A minibinder for a Streptomyces DnaB-like domain

A methionine sits in the middle of the binding site on this target, the DnaB-like helicase N-terminal domain-containing protein from Streptomyces sp. ADMS. Around it lies a largely nonpolar helical surface, bordered by a positively charged loop.

Target sequence: MNPLLSAEQAVLGSVLLDPGQLAHLDWLAPNHFYRPVHQALFAALRKLRTDGHPALATKEPVPLSWVTDAVYEASHHVRGLTAAYAHILISACPRPKHAPVYGRMVLEGAIHRSVTEHAIRLHQA

Starting binder, 66 residues: MTEKERLEVYAAFFELAKEMTDEQSNRFDEKINKYLAEYGKDLSFSEILAIVVKEMKKVVKEDRAQ

Folding the sequences together gives this model.
């Protein structure tokens, strides 16, 4: 599997498994994700945090409403996002405590895509 | 570091993180925090992560005992 896609899934899975990890990702933005569904879900998680979602006040267990509320919120901005896909994201995360590492991979991927796009345009002249 | 080398380091991190036990991961985190605190200022993320992957391999290897 493409490691950059794996990193996008793992950062989202990390936050779904451990809402507290979101506090370590203030430097990561939705537009750093390649896939629109991932952009929408990350934006939704940030919104739930800003709104004071109860899952951020508890350490364990993470309430099911965290996942379902995130999917519901993200579905306002993207089609085809399901709770089943949220479970795939959760399964893609090896260790939630590594969320900042996965998030940095996502950011670096966004930077490299931007650089590669400009280089392609230059060679096409 | 080339894009191919960078992605190989990312892939290795994922595989090693899946392979490690919770106890190995705890030892790893303490060890790596020392490296990152001392050397992270002048290294790119990919260079730091390559160091981290090397340390993960050592932790996994130490516990296999051959």
């Amino acid at each position: 599997m493409n490691p950059l896609l794996s990193a996008e899934q793992a950062v989202l899975g990390s936050v779904l498994l451990d809402p507290g990890q979101l506090a370590h990702l203030d430097w990561l933005a939705p537009n750093h994700f390649y896939r629109p569904v991932h952009q929408a879900l990350f934006a939704a998680l940030r919104k739930l945090r800003t709104d004071g979602h109860p899952a951020l006040a508890t350490k364990e267990p993470v309430p099911l409403s965290w996942v379902t509320d995130a999917v519901y919120e993200a579905s306002h901005h993207v089609r085809g996002l399901t709770a089943a896909y949220a479970h795939i994201l959760i399964s893609a995360c090896p260790r939630p405590k590594h969320a900042p590492v996965y998030g940095r991979m996502v950011l670096e991927g966004a930077i490299h895509r931007s650089v590669t796009e400009h280089a392609i345009r230059l060679h096409q002249a | 570091m080339t894009e191919k080398e960078r992605l190989e380091v990312y892939a290795a991190f994922f595989e090693l993180a899946k392979e490690m036990t919770d106890e190995q991961s705890n030892r790893f985190d303490e060890k790596i925090n020392k490296y990152l605190a001392e050397y992270g200022k002048d290294l790119s993320f990919s260079e730091i992560l390559a160091i981290v992957v090397k340390e993960m391999k050592k932790v996994v290897k130490e516990d296999r005992a051959q």

All structures and binding changes here are computed predictions, not measurements.

At the start, the binder's Y10, F13 and F14 in helix 1 and F45 in helix 3 surround that methionine, target M105. From helix 2, D22 and D29 form salt bridges with R95 and K97 in the target's loop. Each mutant is made from, and compared with, the best design so far, called the incumbent.

With L7V, the binder is expected to bind less tightly. Leucine at this helix 1 position rests against target L4, whereas valine meets target P3 instead. The shorter side chain probably cannot reach L4, and the starting design stays.

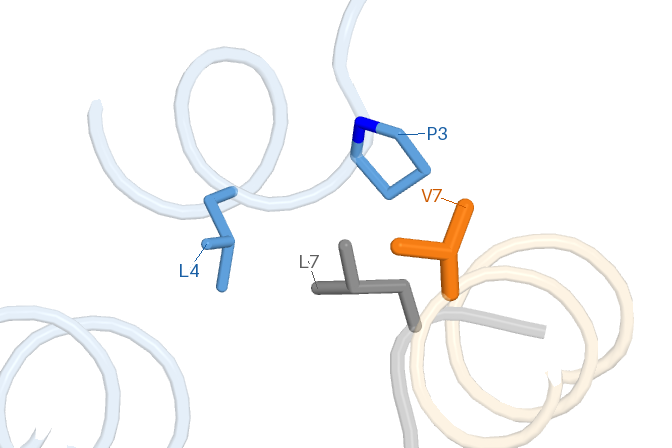
L7V beside target P3 and L4, with the old side chain gray, the new one orange and target residues blue. In every panel, a dashed line is a polar contact in that particular model; the text goes by what most predictions agree on, which may be fewer bonds.

L49M is predicted to make a better binder. In helix 3, leucine only grazes target V101 and M105, while flexible methionine settles against V101, perhaps fitting the gap better. Helix 1 also gains contacts with target P3 and H112, though its F13 leaves target H98. L49M is carried forward.

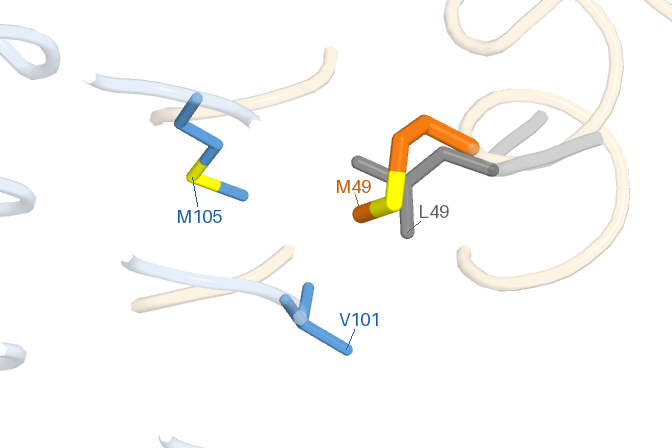
L49M with target V101 and M105.

Benchmarked against the incumbent, L7F/F13E/M49E ranks far lower for predicted binding. No reliable bound structure emerges. Binder F13 and M49 had covered target V101, with F13 also on Y102 and M105, so burying two glutamates there is a likely cost. The effect of each replacement cannot be separated.

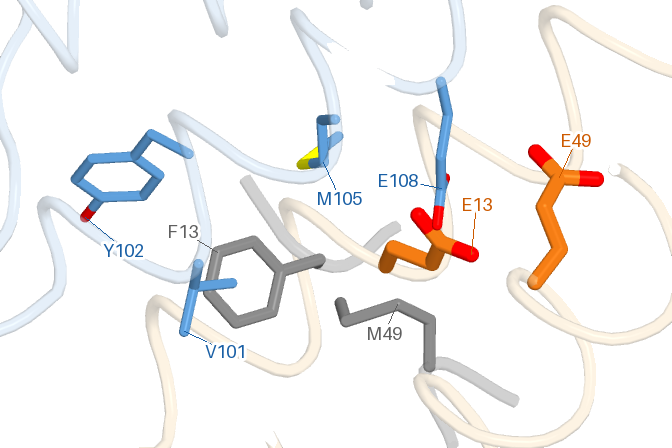
F13E and M49E with target V101, Y102, M105 and E108.

With D29N, binding is expected to be far weaker. The incumbent's helix 2 aspartate makes a salt bridge to target K97 and a hydrogen bond to H98. Asparagine merely brushes H98, and binder S25 loses its hold on the loop too. The two side chains are nearly the same size, which suggests that the charge matters.

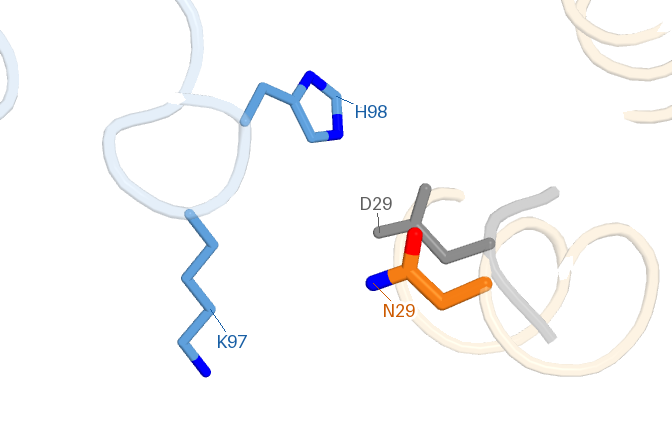
D29N with target K97 and H98.

F45M is modelled as a far worse binder. The helix 3 phenylalanine spans target R104, M105 and E108, and with methionine the binder cannot be placed with confidence. Being hydrophobic is apparently not enough here, and a broad, rigid ring may be needed.

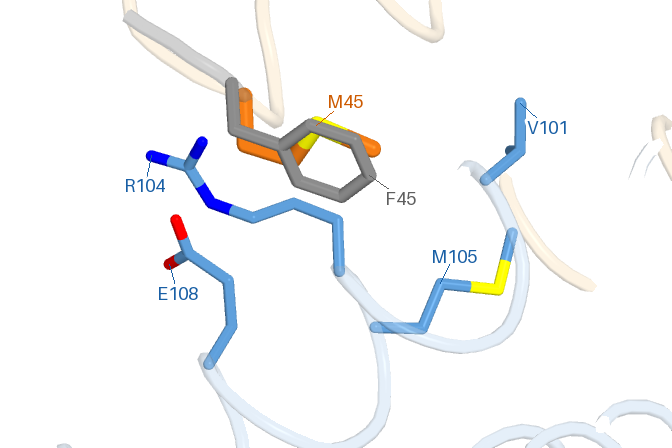
F45M with target V101, R104, M105 and E108.

Set against the incumbent, K18F ranks higher for predicted binding. Lysine, near the end of helix 1, hardly reaches target P94. Phenylalanine lies across A92, C93 and P94, plausibly burying an uncharged stretch of the target that lysine left open. Binder F14 also picks up target M1. K18F joins L49M in the incumbent.

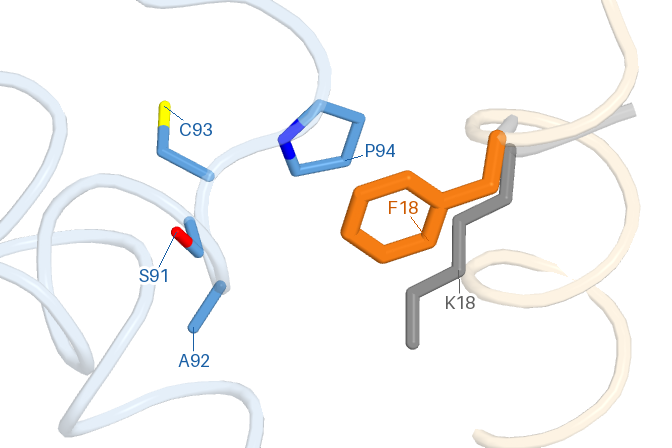
K18F with target S91, A92, C93 and P94.

With E3Q/S25L/V52A, the binder is expected to bind more tightly. In helix 1, Q3 still touches target H112 but loses the glutamate's hydrogen bond. In helix 2, L25 stays against target R95 and gives up the serine's hydrogen bond to K97. Position 52, in helix 3, has no lasting target contact before or after.

Nearby, target R95 trades its hydrogen bonds to the binder's backbone for one to N26 and a salt bridge with D29, while binder F28 meets target H98. This rearrangement may explain the gain, though no single replacement can take the credit. All three are kept.

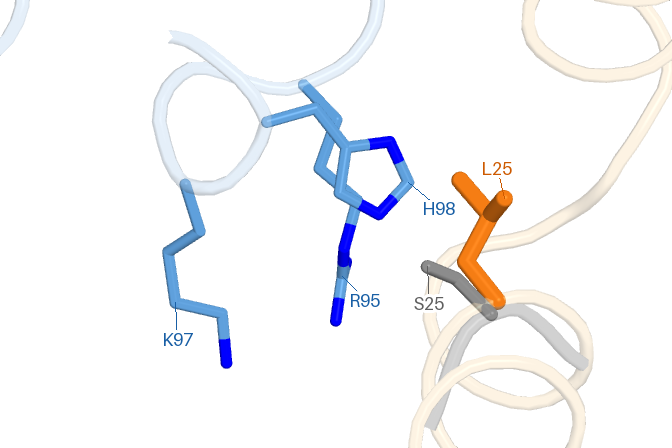
S25L with target R95, K97 and H98.

The prediction for L7D/Y10I/F18G is a far worse binder. Both D7 and I10 lose target L4, although both touch P3 and I10 retains M105. Glycine at 18 abandons the target patch from A92 to P94. Stripping nonpolar contact from both ends of helix 1 probably accounts for the drop.

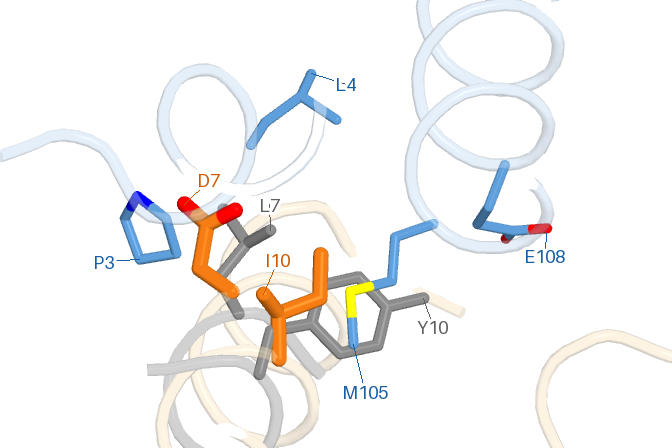
Y10I and L7D with target P3, L4, M105 and E108.

Compared with the present incumbent, D29N again ranks far lower for predicted binding. The aspartate now pairs with target R95 and still hydrogen-bonds to H98. Asparagine does neither, and binder N26 and F28 lose their loop contacts as well. A negative charge seems valuable here whichever basic residue is its partner.

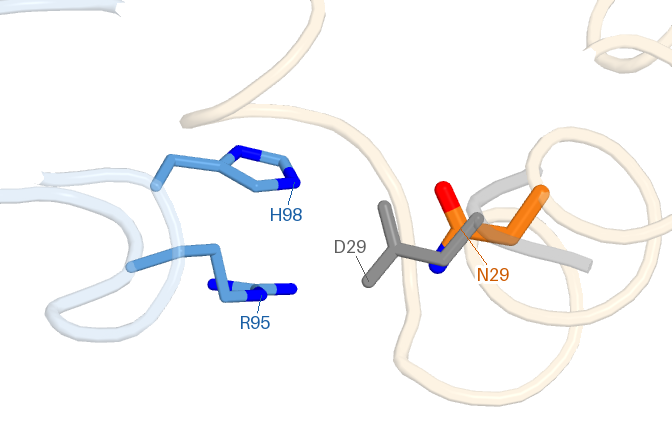
D29N with target R95 and H98.

With A17M/F28W/D29H, the binder is expected to bind much less tightly. In helix 1, M17 extends the alanine's contact with target P94 to R95 and H98, but in helix 2, W28 only skims the H98 that phenylalanine lay against. H29 keeps a hydrogen bond to target H98 yet loses the salt bridge. That loss echoes D29N, although the two bulkier neighbours may contribute.

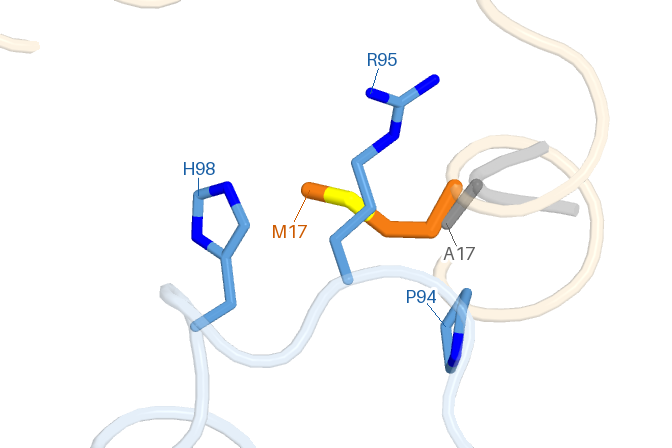
A17M with target P94, R95 and H98.

L7M/F13H/F45Y is computed to be a worse binder. M7 keeps target L4 and adds P3. The smaller, more polar H13 holds target M105 but loses H98 and V101. Y45 gains a hydrogen bond to the backbone of target V101 and loses E108. Lost packing may outweigh the new bond, but the individual effects are unresolved.

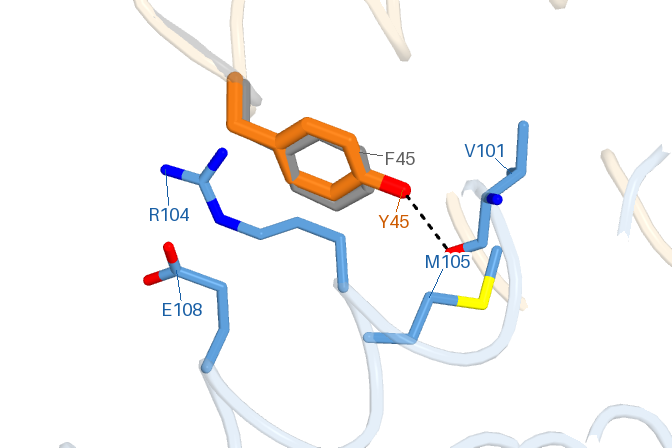
F45Y with target V101, R104, M105 and E108.

Benchmarked against the incumbent, A11M ranks about equally for predicted binding. Methionine in helix 1 firms up the alanine's glancing contacts with target M1 and P3, and binder D29 regains a salt bridge to target K97. The contacts do not explain why no benefit follows. The incumbent keeps A11.

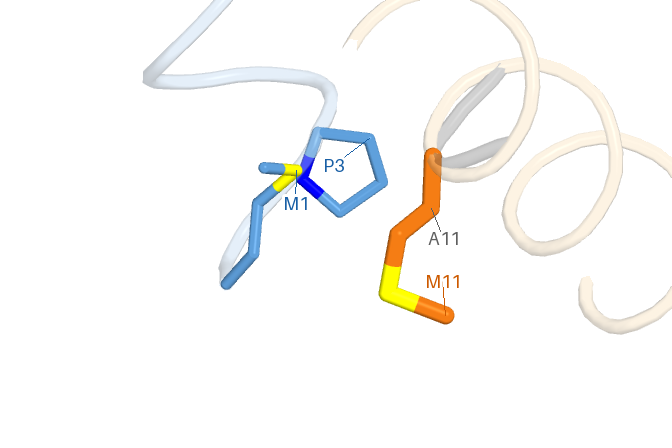
A11M with target M1 and P3.

With E15I, the binder is expected to bind about as tightly. Glutamate and isoleucine alike scarcely reach target M1, so this helix 1 position is probably too peripheral for the change to matter. The replacement is not kept.

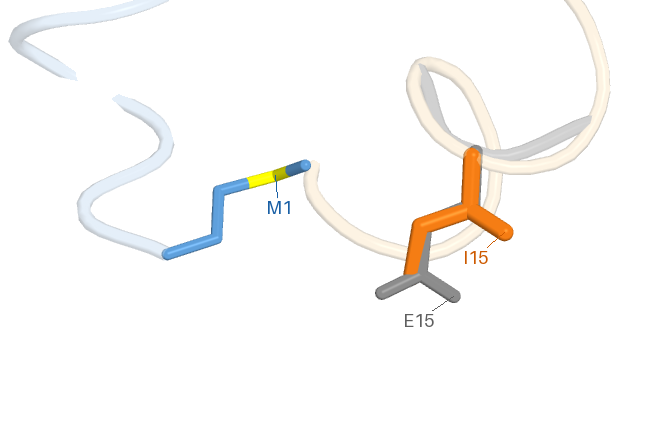
E15I with target M1.

F14E is predicted to be a far worse binder, with no dependable bound arrangement. The helix 1 phenylalanine fills a pocket lined by target M1, S6, A7, A10, P94, Y102 and M105. Glutamate would presumably have to shed its water there with no basic side chain to compensate.

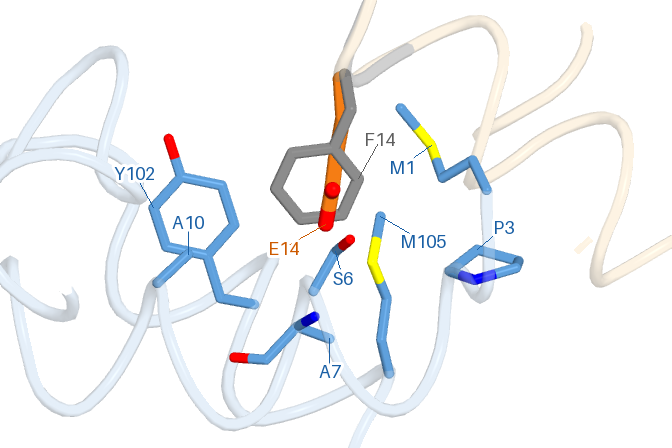
F14E laid onto the incumbent's pose, with target residues including S6, A7, A10, Y102 and M105.

Set against the incumbent, F14I ranks about level for predicted binding. Isoleucine touches only target S6, A7 and Y102. Binder F13 and E15 gain contacts with target Y102 and M1 respectively, while D22 loses its salt bridge. The pocket seems to accept a smaller side chain if it is nonpolar. The incumbent retains F14.

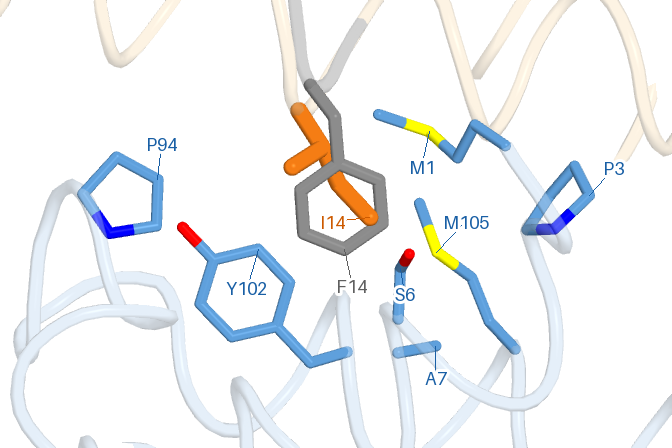
F14I with target residues including S6, A7, P94, Y102 and M105.

With Q3Y/F14K/F45I, binding is expected to be far weaker, and no trustworthy complex is predicted. Lysine would bring a charge into the pocket that F14 fills, and isoleucine removes the ring lying over target R104, M105 and E108. Either could be costly, judging by F14E and F45M. The effect of Y3, at the position facing target H112, is unknown.

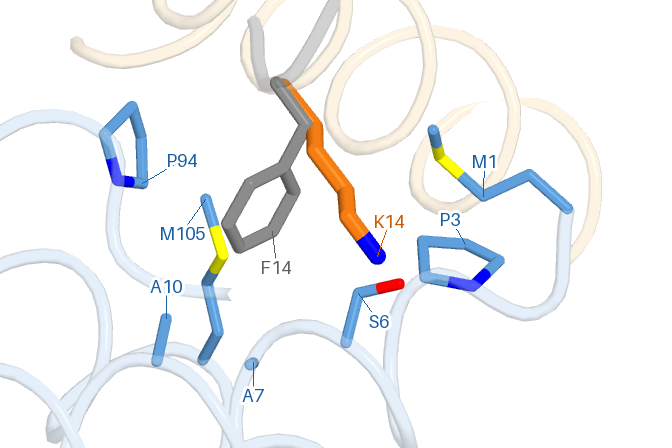
F14K laid onto the incumbent's pose, with target residues including S6, A7, A10, P94 and M105.

The best design overall carries E3Q/K18F/S25L/L49M/V52A. It ranks far above the start for predicted binding, and its interface is modelled with confidence.

Final binder: MTQKERLEVYAAFFELAFEMTDEQLNRFDEKINKYLAEYGKDLSFSEIMAIAVKEMKKVVKEDRAQ

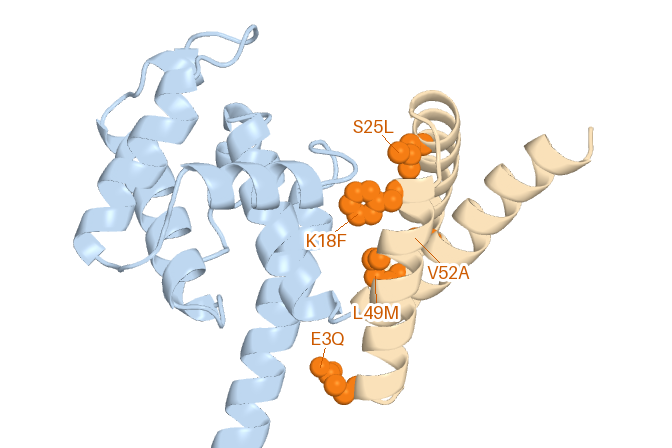
The final complex, with the target pale blue, the binder pale orange and side chains that differ from the start as orange spheres.

For this target, the predictions favor a nonpolar core around M105, supplied by binder Y10, F13, F14 and F45. Position 14 takes phenylalanine or isoleucine, whereas position 45 does best with phenylalanine among the residues tried. The case for Y10 and F13 rests only on combined replacements. Around the core, the predictions favor leucine over valine at binder position 7 to reach target L4, phenylalanine at 18 over target A92 to P94, and methionine at 49 against target V101.

At the target's basic loop, they favor aspartate at binder position 29, along with L25 as part of the E3Q/S25L/V52A set. Adding nonpolar bulk at binder positions 11 and 15 brings no predicted gain. The changes to avoid are putting charge into the core, removing the ring at 45 and neutralizing D29.